Engineer: The target is the transcriptional regulatory protein OmpR from Pseudosulfitobacter.

Target sequence: MMTVPTQILLVEDDPAVRSLIVKFLTQGGADVHEADSPDQARKVLAERTDIDLAILDFWLGNDNAVGLMDDLHSDLKGIPIIIISGGNPATDLETTQAIADISGAVAFVQKPFLRAELLSAVAAALR

Starting minibinder: SPARLAREFEEAMRRFSREGTLRALDELVGLHMELAREHRERGAYSDELYDRLNNALVAVIKAGIERRRAQ

In silico complex, binder last:
């Protein structure tokens, strides 16, 4: 019997940050499904029923992650959600973290972050 | 208009406070982003009013956290 790698949805609009996170996760043995926007993430979710974990940047261009988190919860998938953020000019990091917490995130990873911080959050979310 | 946007934002805060749903939160966060953009780009509000609106948002979010913990 062969085990399937962890299937992770990653939503991040910054291509350099997205590429770095993909590298960290694939080195850990995960399969990563990338999206650069909430709309693209919804397309991934329409095509897959096997996502184990979502990692979302909170501020996505002129948009935010709350609506996508609502979609994930409405589907009753029980997928843990990790939020990554450094805040934005209108909303400081502390308030961003509070909104993520209310929205049901299981972990919040502050940008900039270390590889170990991200992988620790992933391991904790998957238990 | 700036005044209308501020009133819509305040109404969204009241709706989230009453409902506590992610749909209401999504609307609230979206209106705040728009209000902040109008202030930054056009000086749409006095600094005093803008600060009061931001402080009110923080209070509403903190109350939401406390409600979830009390459950």

Analyst: All the structures and binding outcomes we discuss are computed predictions, not measurements.

Engineer: The binder's Leu22, in helix 2, rests against the target's Asp70, His73 and Ser103. Is Leu22Phe a help, a hindrance, or neither for binding?

Analyst: A predicted hindrance relative to the start. The binder no longer has a reliable placement on the target, possibly because a rigid ring fits this spot less well than leucine does.

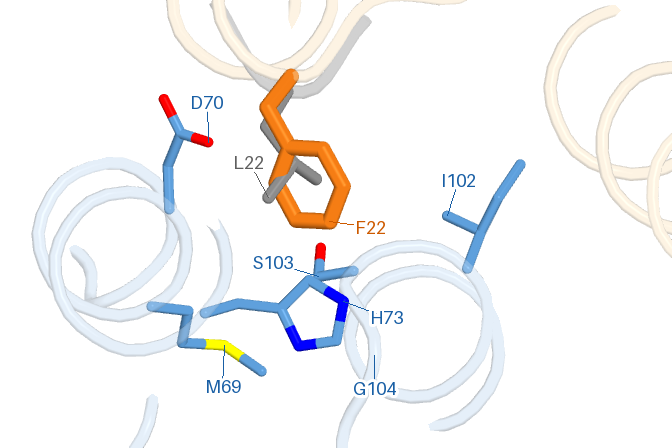
Leu22Phe near the target's Asp70, His73 and Ser103, with the old side chain gray, the new one orange and target residues blue. Only one of the repeated predictions is pictured each time, with dashes for its possible hydrogen bonds; a bond that most other predictions lack is treated as absent in the text.

Engineer: Val29, also in binder helix 2, touches the target's Trp59, Asn64 and Ile99. Is Val29Trp a gain-of-affinity mutation?

Analyst: No, it reduces predicted affinity, and no convincing complex emerges. Tryptophan is probably too bulky for the space that valine occupies.

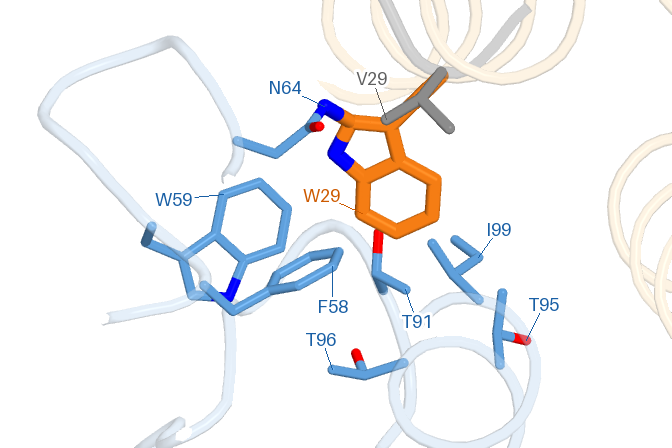
Val29Trp with the target's Trp59, Asn64 and Ile99.

Engineer: Further along that helix, Ala36 meets the target's Ala90. Is Ala36Met worth synthesizing if I want tighter binding?

Analyst: No, it is expected to bind worse. The docking becomes uncertain, which suggests there is little room for a long side chain against this target loop.

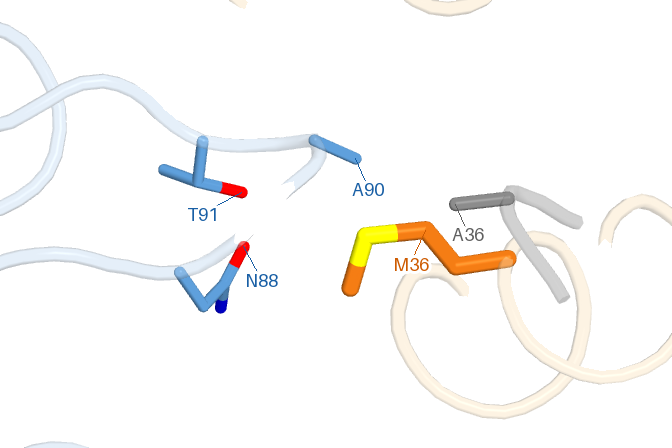
Ala36Met beside the target's Asn88, Ala90 and Thr91.

Engineer: In binder helix 3, Ile65 lies against the target's Ala98 and Ile102. Is binding preserved with Ile65Tyr?

Analyst: Preserved and improved in the prediction, so this becomes the best design so far. Tyrosine keeps both contacts and adds the target's Asp101, while the binder's Ile61 picks up the target's Thr95. A longer side chain with a polar tip may suit this partly hydrophobic, partly charged stretch of target helix.

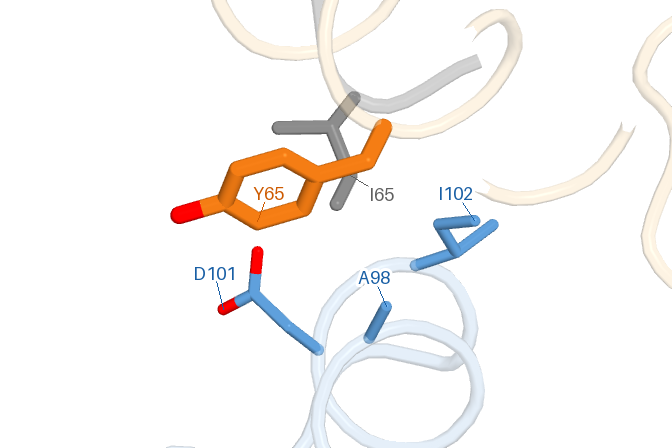
Ile65Tyr with the target's Ala98, Asp101 and Ile102.

Engineer: With Tyr65 carried forward, Arg68 in the same helix touches the target's Asp101 and Ile102, forming a salt bridge with Asp101 and a hydrogen bond to its backbone. What is your verdict on Arg68Pro?

Analyst: A hindrance, as modelled. Proline makes no lasting contact with the target. It cannot donate that hydrogen bond, and it may also distort the binder's helix.

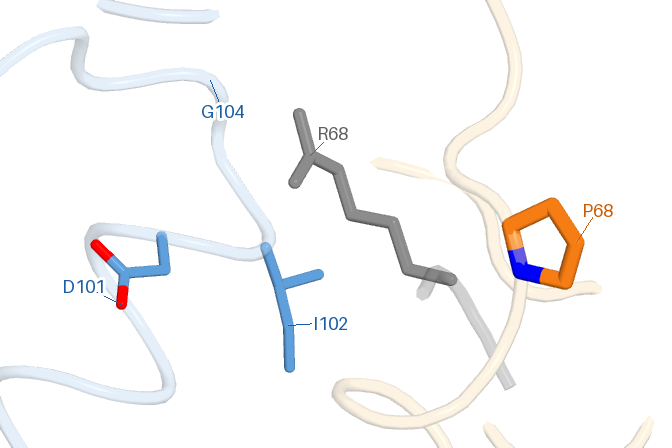
Arg68Pro near the target's Asp101, Ile102 and Gly104.

Engineer: Asp26, in binder helix 2, sits against the target's Val66. Does Asp26Met gain affinity?

Analyst: No, predicted affinity falls far below that of the best design so far, and the binder finds no dependable position. Although the target's valine is hydrophobic, this site may prefer a short polar residue that can also face water.

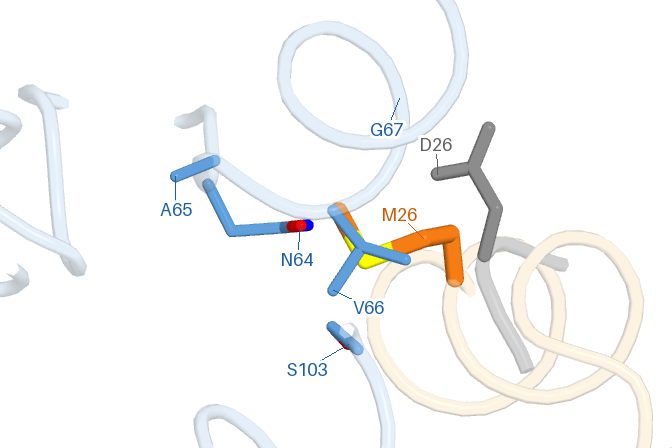
Asp26Met laid onto the earlier design's pose, near the target's Asn64, Val66 and Gly67.

Engineer: Tyr50, in binder helix 3, only grazes the target's Ala90. Is Tyr50Gln worth making for tighter binding?

Analyst: No, it is predicted to bind much worse. Glutamine has no stable target contact. The binder's His32 trades its packing against the target's Ala90 for a hydrogen bond to neighboring Thr91, and the binder's Ile61 loses the target's Thr95. The tyrosine ring may therefore support the interface indirectly.

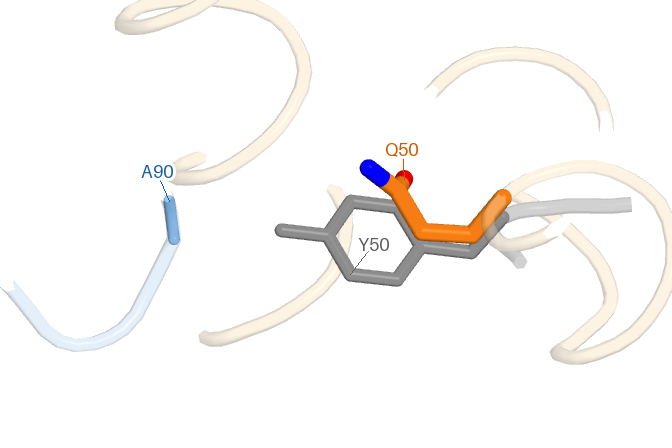
Tyr50Gln beside the target's Ala90.

Engineer: His32 itself, in binder helix 2, leans on the target's Ala90. Is binding preserved with His32Phe?

Analyst: No, computed binding is greatly reduced, with no trustworthy bound arrangement. Phenylalanine is larger and lacks histidine's ring nitrogens, so either size or polarity could matter beside this loop.

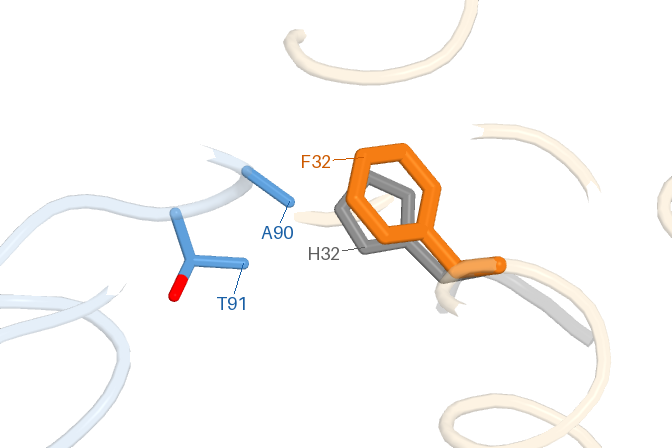
His32Phe with the target's Ala90 and Thr91.

Engineer: Asn54, in binder helix 3, has no consistent contact with the target. Does Asn54Trp help, hinder, or do neither?

Analyst: It hinders predicted binding severely, leaving the binder's placement unresolved. Asparagine has no contacts whose loss would explain that, though the large ring might obstruct the target's approach.

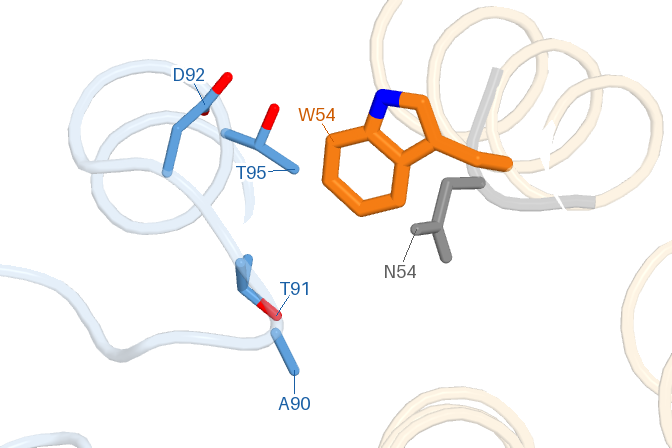
Asn54Trp near the target's Ala90, Thr91, Asp92 and Thr95.

Engineer: Ile61, in the same binder helix, contacts the target's Thr95, Ala98 and Ile99. Is Ile61Val a gain-of-affinity mutation?

Analyst: No, modelled affinity drops sharply. Valine keeps Ala98 and Ile99 but loses Thr95, which the binder's Val58 now touches. The hydrogen bond from the binder's Arg68 also shifts along the target backbone, from Asp101 to Ile102. Isoleucine's extra carbon seems to help seat one helix against the other.

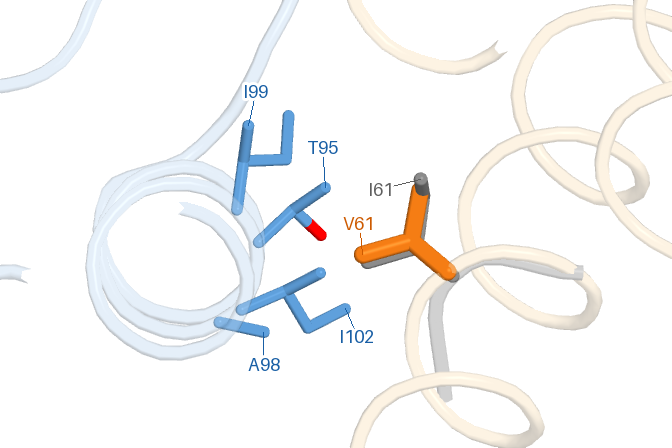
Ile61Val with the target's Thr95, Ala98 and Ile99.

Engineer: Back to the binder's Asp26, against the target's Val66. Would Asp26Ile be worth synthesizing?

Analyst: No, weaker binding is expected. Isoleucine touches the target's Gly67 and Asp70 as well as Val66, but broader contact need not be better contact. Putting a hydrophobic group beside a charged aspartate may cost more than the packing returns.

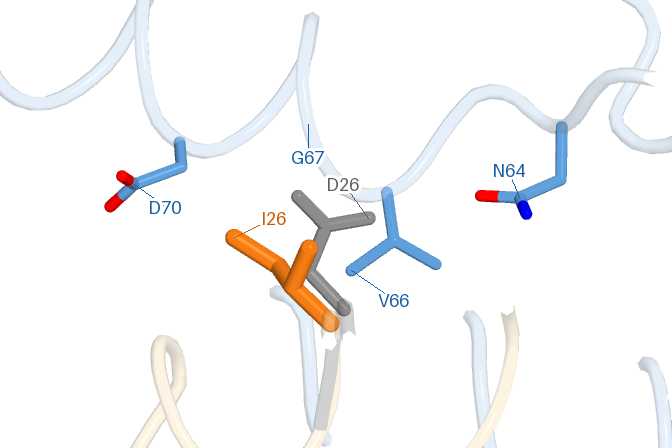
Asp26Ile beside the target's Val66, Gly67 and Asp70.

Engineer: The binder's Arg68 still touches the target's Asp101 and Ile102, with its salt bridge and backbone hydrogen bond to Asp101. Is binding preserved with Arg68Lys?

Analyst: Preserved and greatly improved, by prediction. Lys68 joins Tyr65 in the best design so far. Lysine retains the hydrogen bond and touches both residues, but the salt bridge disappears, so the contacts alone don't explain the gain. Its smaller charged group may simply fit better at the end of the target helix.

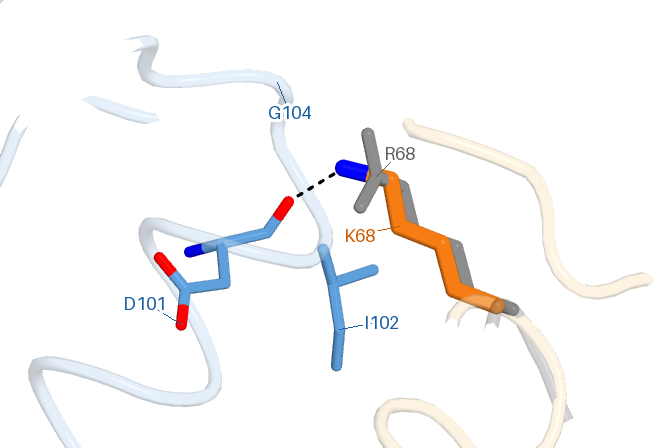
Arg68Lys with the target's Asp101, Ile102 and Gly104.

Engineer: In that design, the binder's Leu22 lies against the target's Asp70 and Ser103. Is Leu22Glu a help, a hindrance, or neither?

Analyst: A large predicted hindrance, and no well-defined complex remains. Glutamate probably gives up hydrophobic packing while bringing a negative charge close to that of Asp70.

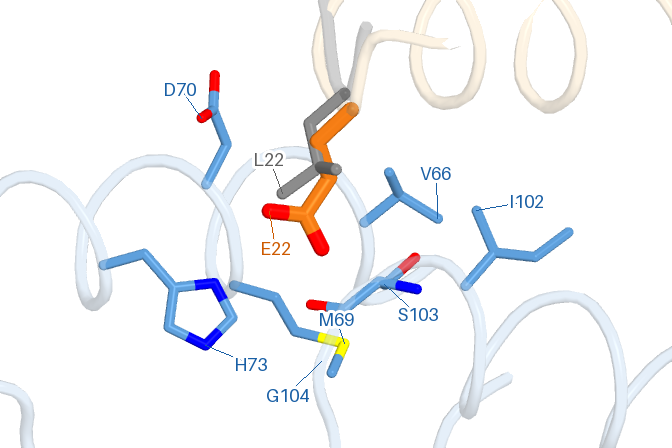
Leu22Glu laid onto the earlier design's pose, near the target's Asp70, His73 and Ser103.

Engineer: The binder's Tyr65 covers the target's Ala98, Asp101 and Ile102. Does Tyr65Lys raise affinity?

Analyst: No, computed affinity is about unchanged, so Tyr65 stays. Lysine touches Ala98 and Ile102 but not Asp101, suggesting that neither that contact nor an aromatic ring is essential. Both side chains offer a long nonpolar stretch with a polar end, which may be what counts.

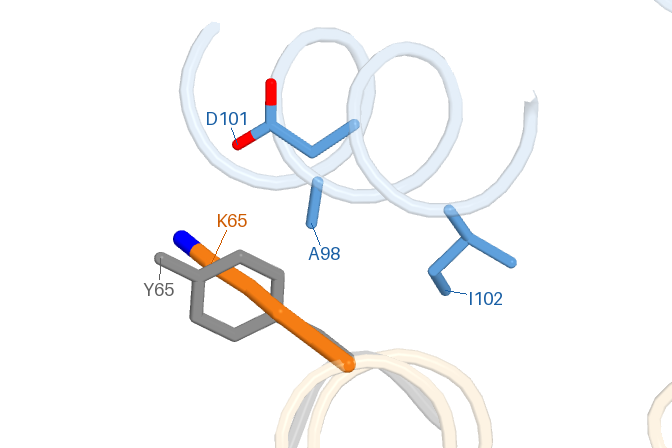
Tyr65Lys beside the target's Ala98, Asp101 and Ile102.

Engineer: The binder's Asp26 now touches the target's Val66 and Gly67. Is Asp26Asn worth making for tighter binding?

Analyst: Probably not; predicted binding looks much the same, and Asp26 stays. Asparagine touches only Val66. Set beside methionine and isoleucine, it suggests that being small and polar matters more here than being charged.

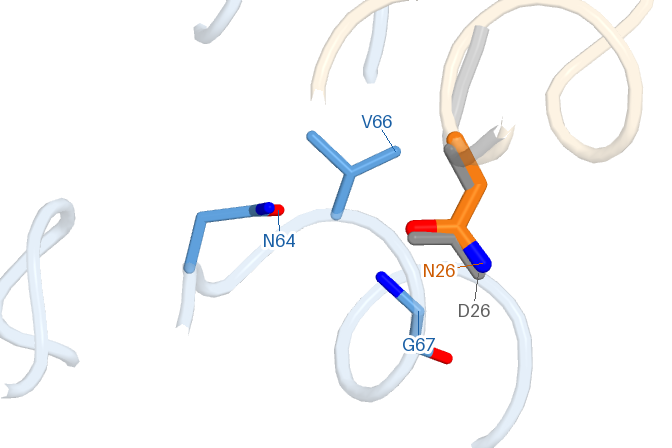
Asp26Asn with the target's Asn64, Val66 and Gly67.

Engineer: Met33, in binder helix 2, nestles against the target's loop residues Trp59, Asn62, Asp63 and Asn64. Does binding hold up with Met33Tyr?

Analyst: No, it is modelled as much weaker. Tyrosine keeps Trp59 and Asn62 and adds a hydrogen bond to the backbone of the target's Gly61, but loses Asp63 and Asn64. Flexible methionine likely follows the loop's contour in a way that a flat ring cannot.

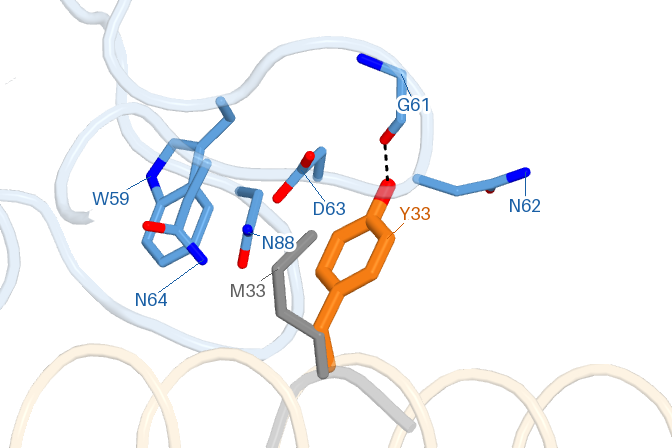
Met33Tyr near the target's Trp59, Gly61, Asn62, Asp63 and Asn64.

Engineer: Leu57, in binder helix 3, makes no sustained contact with the target. What is your verdict on Leu57Phe?

Analyst: A help to predicted binding, and it is kept. Phenylalanine lightly brushes the target's Thr91, Thr95 and Ile99. It may fill a gap that leucine leaves, although such faint contacts make that explanation tentative.

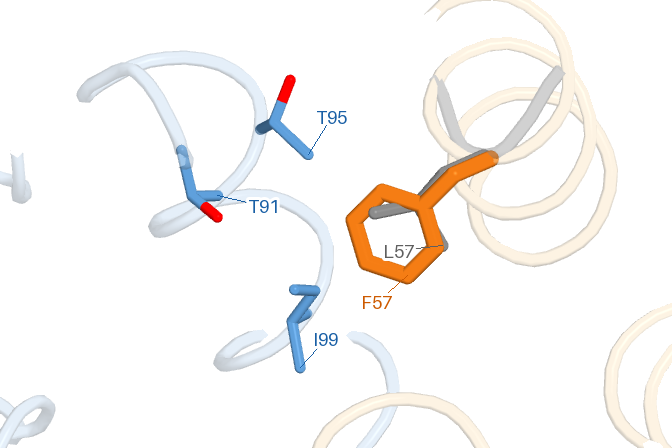
Leu57Phe with the target's Thr91, Thr95 and Ile99.

Engineer: Which design is best overall?

Analyst: The one carrying Leu57Phe/Ile65Tyr/Arg68Lys. It is predicted to bind far better than the start, and its interface is modelled with confidence.

Its sequence: SPARLAREFEEAMRRFSREGTLRALDELVGLHMELAREHRERGAYSDELYDRLNNAFVAVIKAGYERKRAQ

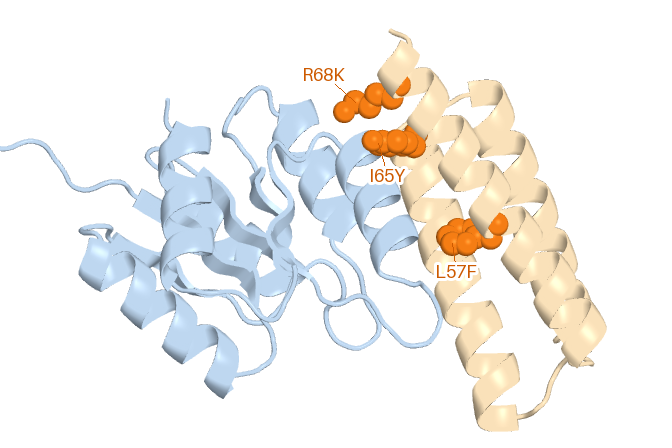
The whole final complex, with the target pale blue, the binder pale orange and the Leu57Phe/Ile65Tyr/Arg68Lys side chains as orange spheres.

Engineer: So what does this target want from a binder?

Analyst: The predictions favor a closely fitted, mostly hydrophobic face across binder helices 2 and 3. On helix 2, that means leucine at 22 against the target's Asp70 and Ser103, compact valine at 29 against its Trp59 and Ile99, and flexible methionine at 33 along its loop from Trp59 to Asn64. Position 26 does best with a small polar residue, aspartate or asparagine, while histidine at 32 and alanine at 36 suit the target's Ala90. The binder's Phe16 and Leu25 add contacts with the target's Ile102, though no mutation here tests them.

On helix 3, they favor isoleucine at 61 against the target's Thr95, Ala98 and Ile99, with phenylalanine nearby at 57. Tyrosine or lysine at 65 covers the target's Ala98 and Ile102, and lysine at 68 donates a hydrogen bond to the backbone of its Asp101. The binder's Tyr50 is worth keeping despite its slight contact.

The predictions argue against larger rings at binder positions 22, 29, 32, 33 and 54, a long side chain at 36, negative charge at 22, hydrophobic residues at 26, a shorter side chain at 61 and proline at 68.